# Reshaping a nanobody's contact surface on RlpA

The target is the bacterial endolytic peptidoglycan transglycosylase RlpA.

Target sequence: MILRLSTLMLFFVISCASWQKGNYIESGNASWYGKQFHGRQTANGDKYNMFSMTAAHKTLPFNSQVKVVRRDNGNYVIVRINDRGPFIRGRVIDLSYEAAKALGIVDIGEAAVELYLINN

Starting nanobody, numbered straight along the chain: QVQLVESGGGSVQAGGSLRLSCAASGNISSIWLMGWFRQAPGKEREGVAALLTEDGSAYYADSVKGRFTVSLDNAKNTVYLQMNSLKPEDTALYYCAADDKSSLDDEDGSGDFDYWGQGTQVTVSA

The predicted pose of the binder on its target:
């Protein structure tokens, strides 16, 4: 029936467009802040709270929401940019401890990721 | 070697309070960070609160800020988690964790916390 097809297509299109695609930024390695950085001031003036879903990026505006997709398994986290860096070749983002835990990279130290901007 | 022993878990009604304790013993002189984590059934373990042992500075997950308070008794090497205004969503197994200064890596992530307790159950009924 026409209504059934129209409803399915609208729902599918909205879901796919909104949640699968942010604006692609770049690919590279994600790592996370060592525990020793807990409590230190970040570039936007926050104090680094290892239990917040935050990250460092070289150039994205502070408070950008970034979807970090792990390439090997498709798992992802969403973080708010509140710091600058990493300034190490091949690294594109340093995650908070909590974000790294949610992405499953604490013990392995780093992983290949894709970054997508999800708020403008 | 460090041992962490949690206590103070139990069942309470929503809106109630509990105080968890974590006693640290053994070679604790280089423990610089202590914290609380929790794991609800079917969910990933998540950070709740942590403090720096040097000055007692406390940090909280957003979901518990304003309701939970972490503190340290330096004389007893015991970390407390005061949990107020408890909600059913706070139901979880609560773990104490501690990190040793000697295991830190200055340049990259250095892995998870060095020491973990066995956990104490907190159950909050509606």
């Amino acid at each position: 029936m026409i209504l059934r097809l129209s409803t399915l297509m609208l729902f599918f299109v909205i879901s796919c467009a909104s949640w699968q695609k942010g604006n692609y930024i770049e690919s590279g390695n994600a790592s996370w802040y060592g525990k020793q950085f807990h409590g230190r001031q970040t570039a936007n003036g926050d104090k680094y709270n290892m239990f917040s879903m935050t990250a460092a990026h070289k150039t994205l505006p502070f408070n950008s929401q970034v979807k970090v997709v792990r390439r090997d398994n498709g798992n992802y986290v969403i973080v708010r940019i509140n710091d600058r860096g990493p300034f190490i070749r091949g690294r594109v983002i340093d995650l908070s401890y909590e974000a790294a835990k949610a992405l499953g990279i604490v013990d392995i130290g780093e992983a290949a990721v894709e970054l997508y901007l999800i708020n403008n | 070697q460090v041992q962490l022993v949690e206590s103070g878990g139990g069942s309470v009604q929503a809106g109630g309070s509990l105080r968890l304790s974590c006693a640290a013993s053994g070679n604790i002189s280089s423990i610089w960070l202590m914290g609380w984590f929790r794991q609800a059934p079917g969910k990933e373990r998540e950070g709740v609160a942590a403090l720096l042992t040097e000055d007692g500075s406390a940090y909280y997950a957003d979901s518990v800020k304003g309701r939970f308070t972490v503190s340290l008794d330096n004389a007893k090497n015991t970390v407390y988690l005061q949990m107020n205004s408890l909600k059913p969503e706070d139901t979880a197994l609560y773990y104490c964790a501690a990190d040793d200064k000697s295991s830190l890596d200055d340049e990259d992530g250095s892995g998870d916390f060095d020491y973990w307790g066995q956990g104490t159950q907190v159950t909050v009924s509606a």

Nothing here is measured in a laboratory: the structures are computed, and each effect is called from a prediction model's own scoring of the interface.

## CDR3: the acidic stretch and Phe113

Problem: Asp105 sits in the binder's long CDR3. Does D105L make this binder a weaker predicted binder of the target?

Solution: No, predicted binding is unchanged, and the starting design remains the running best. Asp105 offers only a backbone hydrogen bond to the target's Gln36, and Leu105 has no steady contact. The acidic side chain was not touching the target, which probably explains why losing it costs so little.

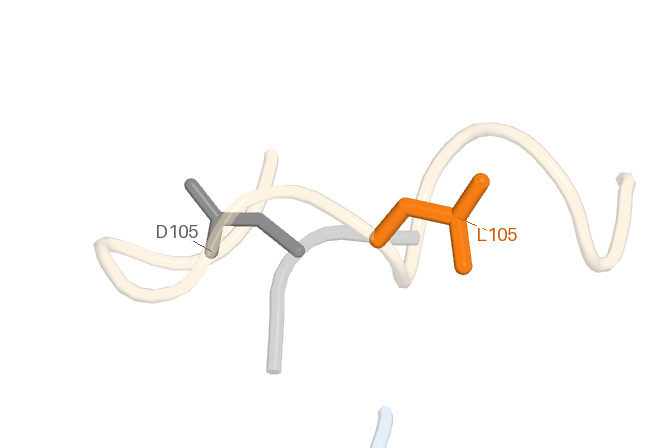
D105L in close-up, old side chain gray and new one orange, with no target residue near enough to be drawn. The close-ups each come from a single predicted structure, whose polar contacts are dashed; the text follows the consensus of the predictions, so the two can differ.

Problem: Phe113 lies near the end of CDR3. Would the F113Y mutant bind the target weaker than the running best, or stronger?

Solution: Weaker, most likely, and by a large predicted margin; the starting design stays in place. Phe113 packs against the target's Lys35 and Met50. With Tyr113 the model settles on no reliable placement, so its contacts are unknown. The mutation adds only a hydroxyl, so a polar group is probably unwelcome here.

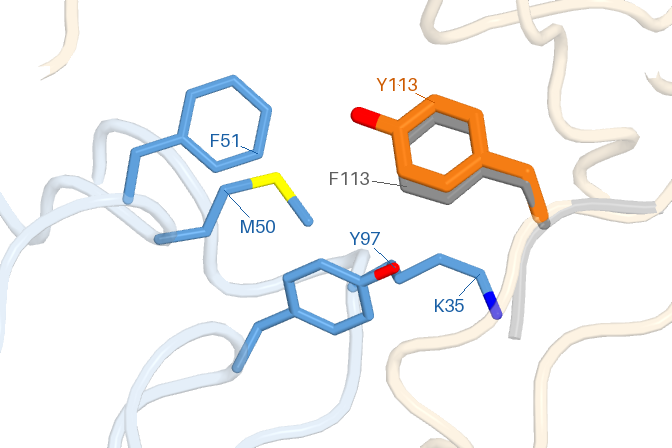
F113Y in close-up, the mutant laid onto the earlier design's pose, with target residues Lys35, Met50, Phe51 and Tyr97.

Problem: The same position can also lose its ring altogether. Does F113S favour predicted binding or disfavour it?

Solution: Disfavours it, strongly, and the running best is unchanged. Serine is small and polar, so it cannot replace the broad packing of Phe113 on the target's Lys35 and Met50. That loss is the likely reason, though the mutant's pose is too uncertain to show what Ser113 does.

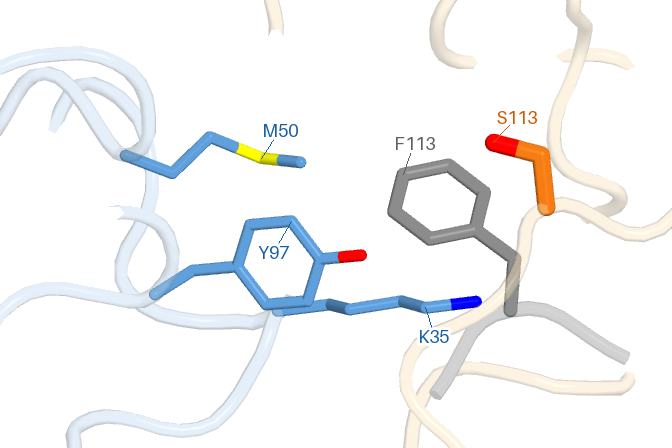
F113S in close-up, with target residues Lys35, Met50 and Tyr97.

## Around the three loops

Problem: Leu33 is in CDR1. Tell me whether L33Y leaves the binder binding the target better or worse than the running best, as predicted.

Solution: Worse, by a wide predicted margin, so Leu33 is kept. Leu33 only grazes the target's His38 and Met50, leaving little contact to lose. Tyr33 is bulkier and brings a hydroxyl, and one or both may fit badly, but without a dependable pose the cause stays open.

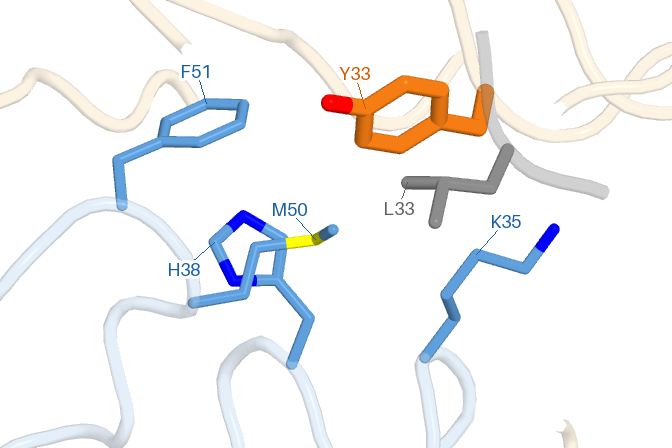
L33Y in close-up, with target residues Lys35, His38, Met50 and Phe51.

Problem: Glu107 belongs to the acidic part of CDR3. Does E107F make this binder a weaker predicted binder of the target?

Solution: Yes, weaker, and the mutation is not carried forward. Glu107 has no steady contact with the target, so no direct contact is being given up. The large, greasy Phe107 may disturb the loop instead, but the model finds no trustworthy pose to confirm it.

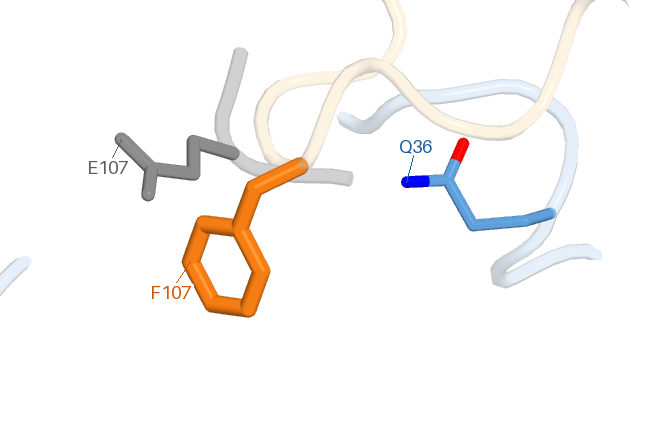
E107F in close-up, with target residue Gln36.

Problem: Tyr59 is at the edge of CDR2. Would the Y59R mutant bind the target weaker than the running best, or stronger?

Solution: Weaker, most likely, with a large predicted drop; Tyr59 stays. It packs on four target residues, His38, Gly39, Lys47 and Asn49. Arginine gives up the aromatic ring and places a positive charge near positively charged Lys47, a plausible reason for the loss. Where Arg59 would settle is not clear.

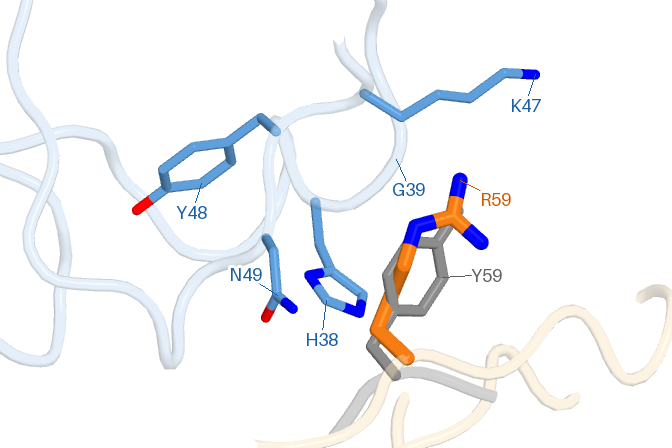
Y59R in close-up, with target residues His38, Gly39, Lys47, Tyr48 and Asn49.

Problem: Position 107 can also lose its charge while keeping nearly its size. Does E107Q favour predicted binding or disfavour it?

Solution: Neither, it seems, and the running best stands. Neither Glu107 nor Gln107 holds a steady contact with the target. The negative charge therefore appears dispensable, which suggests that the trouble with Phe107 lies in its bulk or greasiness rather than in the missing charge.

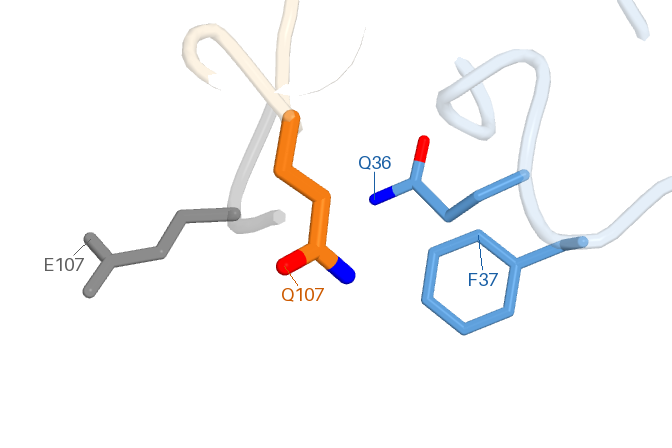
E107Q in close-up, the old binder laid onto the new pose, with target residues Gln36 and Phe37.

Problem: Leu52 is a CDR2 residue. Tell me whether L52Y leaves the binder binding the target better or worse than the running best, as predicted.

Solution: Neither; predicted binding looks about equal, and Leu52 is retained. Leu52 packs on the target's His38. Tyr52 does too, and its side chain adds a hydrogen bond to that residue's backbone. Meanwhile the binder's Leu104 stops packing on Lys35, so the gain and the loss may cancel.

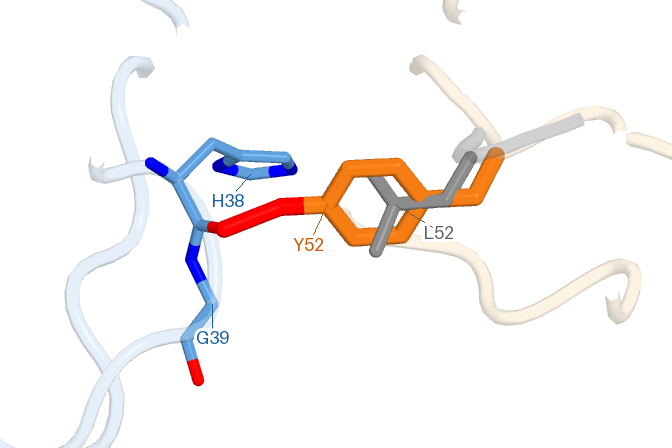
L52Y in close-up, with target residues His38 and Gly39.

Problem: Tyr59 can instead be exchanged for a larger aromatic. Does Y59W make this binder a weaker predicted binder of the target?

Solution: Yes, weaker, though the predicted loss is smaller than with Arg59; the tyrosine stays. Tryptophan keeps an aromatic side chain but is larger and lacks the hydroxyl. The bigger ring system may not fit among His38, Gly39, Lys47 and Asn49 of the target, but the unsettled pose cannot show this.

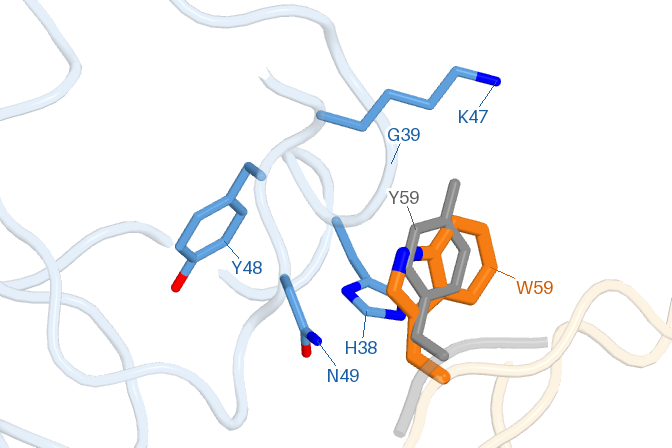
Y59W in close-up, with target residues His38, Gly39, Lys47, Tyr48 and Asn49.

## CDR3 once more

Problem: Phe113 can be swapped for a greasy residue without a ring. Would the F113L mutant bind the target weaker than the running best, or stronger?

Solution: Weaker, most likely, though the predicted drop is milder than with tyrosine or serine. Phe113 is kept. Leucine is still greasy, but it lacks the flat aromatic face that packs on the target's Lys35 and Met50. Greasiness alone seems insufficient, although this mutant too has no dependable pose.

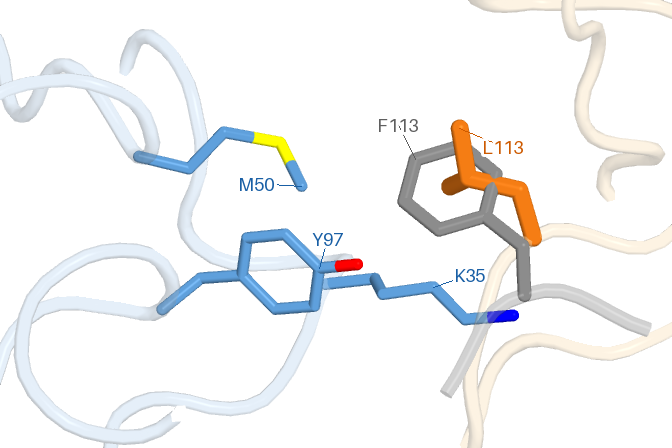
F113L in close-up, with target residues Lys35, Met50 and Tyr97.

Problem: Leu104 sits in the middle of CDR3. Does L104F favour predicted binding or disfavour it?

Solution: Neither, it seems, so the running best does not change. Leu104 packs on the target's Lys35 and Gln36, while Phe104 keeps only Gln36. The larger ring brings no extra contact, and the lost one appears to matter little.

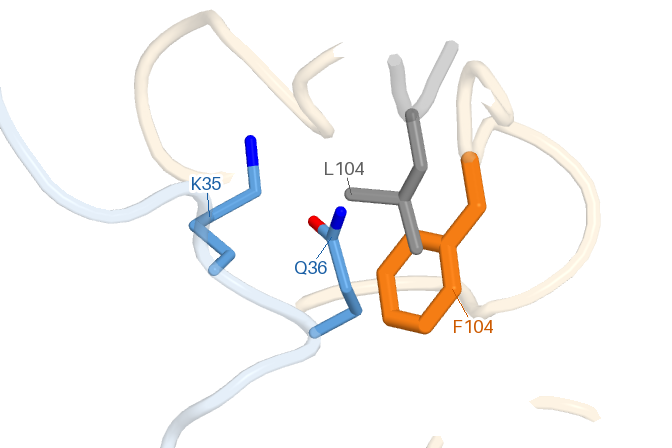
L104F in close-up, with target residues Lys35 and Gln36.

Problem: Asp106 is another acidic CDR3 residue. Tell me whether D106T leaves the binder binding the target better or worse than the running best, as predicted.

Solution: Neither; predicted binding looks about equal, and Asp106 remains. Both the aspartate and the threonine make only slight contact with the target's Gln36. With so little at stake, exchanging a charge for a small polar group probably has nothing to act on.

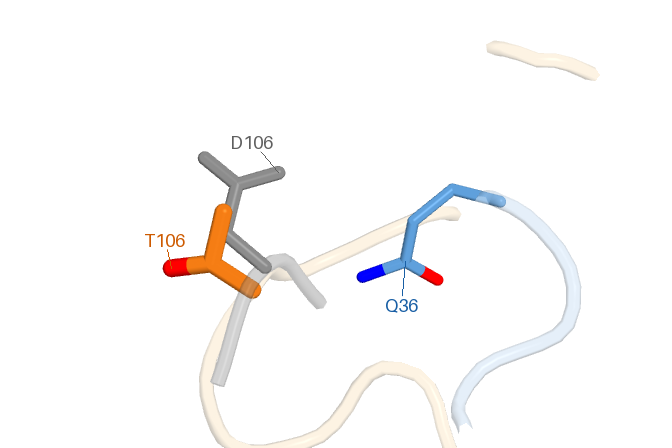
D106T in close-up, with target residue Gln36.

Problem: Ser110 lies further along CDR3. Does S110Y make this binder a weaker predicted binder of the target?

Solution: No, a stronger one, and this mutant becomes the running best. Ser110 merely skims the target's Trp32 and Lys35. Tyr110 packs on Trp32, Tyr33 and Gly34, and the neighbouring binder residue Gly109 gains a backbone hydrogen bond with Lys35. A large aromatic probably suits this aromatic patch better than a tiny serine.

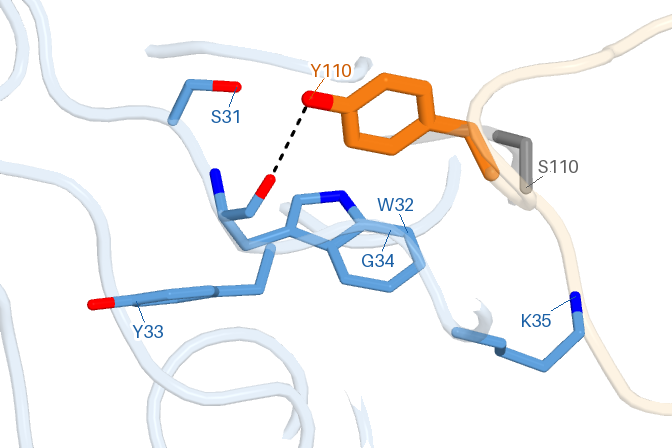
S110Y in close-up, with target residues Ser31, Trp32, Tyr33, Gly34 and Lys35.

## CDR1 and CDR2 beside His38 and Phe51

Problem: On the design carrying Tyr110, CDR1 position 33 is changed again. Would the L33F mutant bind the target weaker than the running best, or stronger?

Solution: Stronger, most likely, by a large predicted margin, and L33F is carried forward. Phe33 packs firmly on the target's His38, Met50 and Phe51, where Leu33 made only light contact. Binder Ser103 also gains a hydrogen bond to Lys35. Some contacts with Tyr97 and Glu98 disappear, yet the new aromatic packing probably outweighs them.

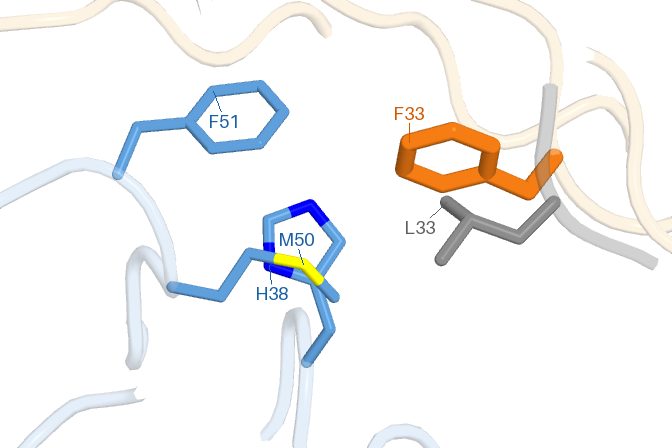
L33F in close-up, with target residues His38, Met50 and Phe51.

Problem: Ala50 is in CDR2, and the design now holds both Tyr110 and Phe33. Does A50N favour predicted binding or disfavour it?

Solution: Favours it, and the mutant becomes the running best. Ala50 packs on the target's Phe51. Asn50 keeps that packing and adds a hydrogen bond to His38, a likely source of the gain. Elsewhere, binder Gly47 regains its backbone hydrogen bond to Glu98, and Phe113 now also packs on Tyr97.

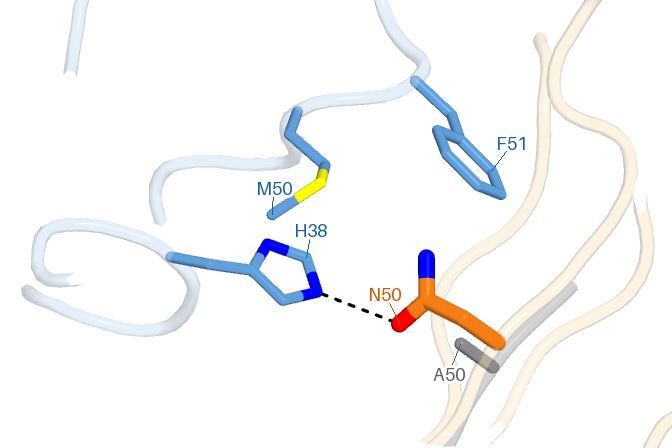
A50N in close-up, with target residues His38, Met50 and Phe51.

The overall best is therefore the S110Y/L33F/A50N design, predicted to bind far better than the start.

Final nanobody: QVQLVESGGGSVQAGGSLRLSCAASGNISSIWFMGWFRQAPGKEREGVANLLTEDGSAYYADSVKGRFTVSLDNAKNTVYLQMNSLKPEDTALYYCAADDKSSLDDEDGYGDFDYWGQGTQVTVSA

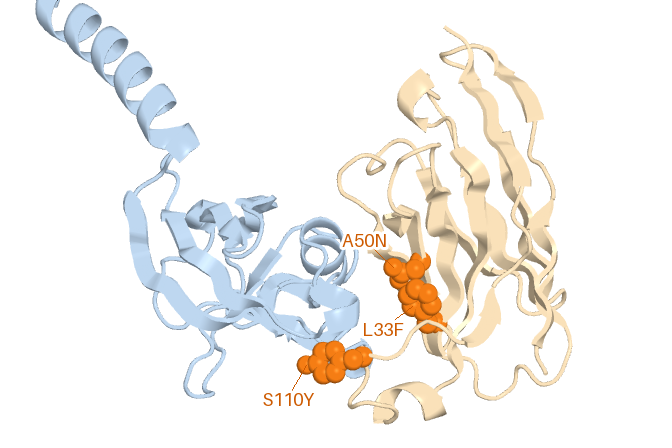
The whole final complex, target pale blue and binder pale orange, with the side chains that differ from the start as orange spheres.

## What this target wants from a binder

The predictions favour aromatic side chains at a few precise places. Position 113 wants phenylalanine against Lys35 and Met50; tyrosine, serine and leucine all look worse. Position 59 wants tyrosine beside His38, Gly39, Lys47 and Asn49; arginine and tryptophan are best avoided. Position 110 gains from tyrosine over serine near Trp32.

At position 33, phenylalanine looks excellent and tyrosine poor, which hints that a hydroxyl is unwelcome. The two were tried on different backgrounds, however, so the comparison is not clean. At position 50, a small polar asparagine can reach His38 while still packing on Phe51.

Positions 52, 104, 105 and 106 tolerate the single changes tried. Position 107 accepts glutamine, but a bulky, greasy phenylalanine there is predicted to hurt.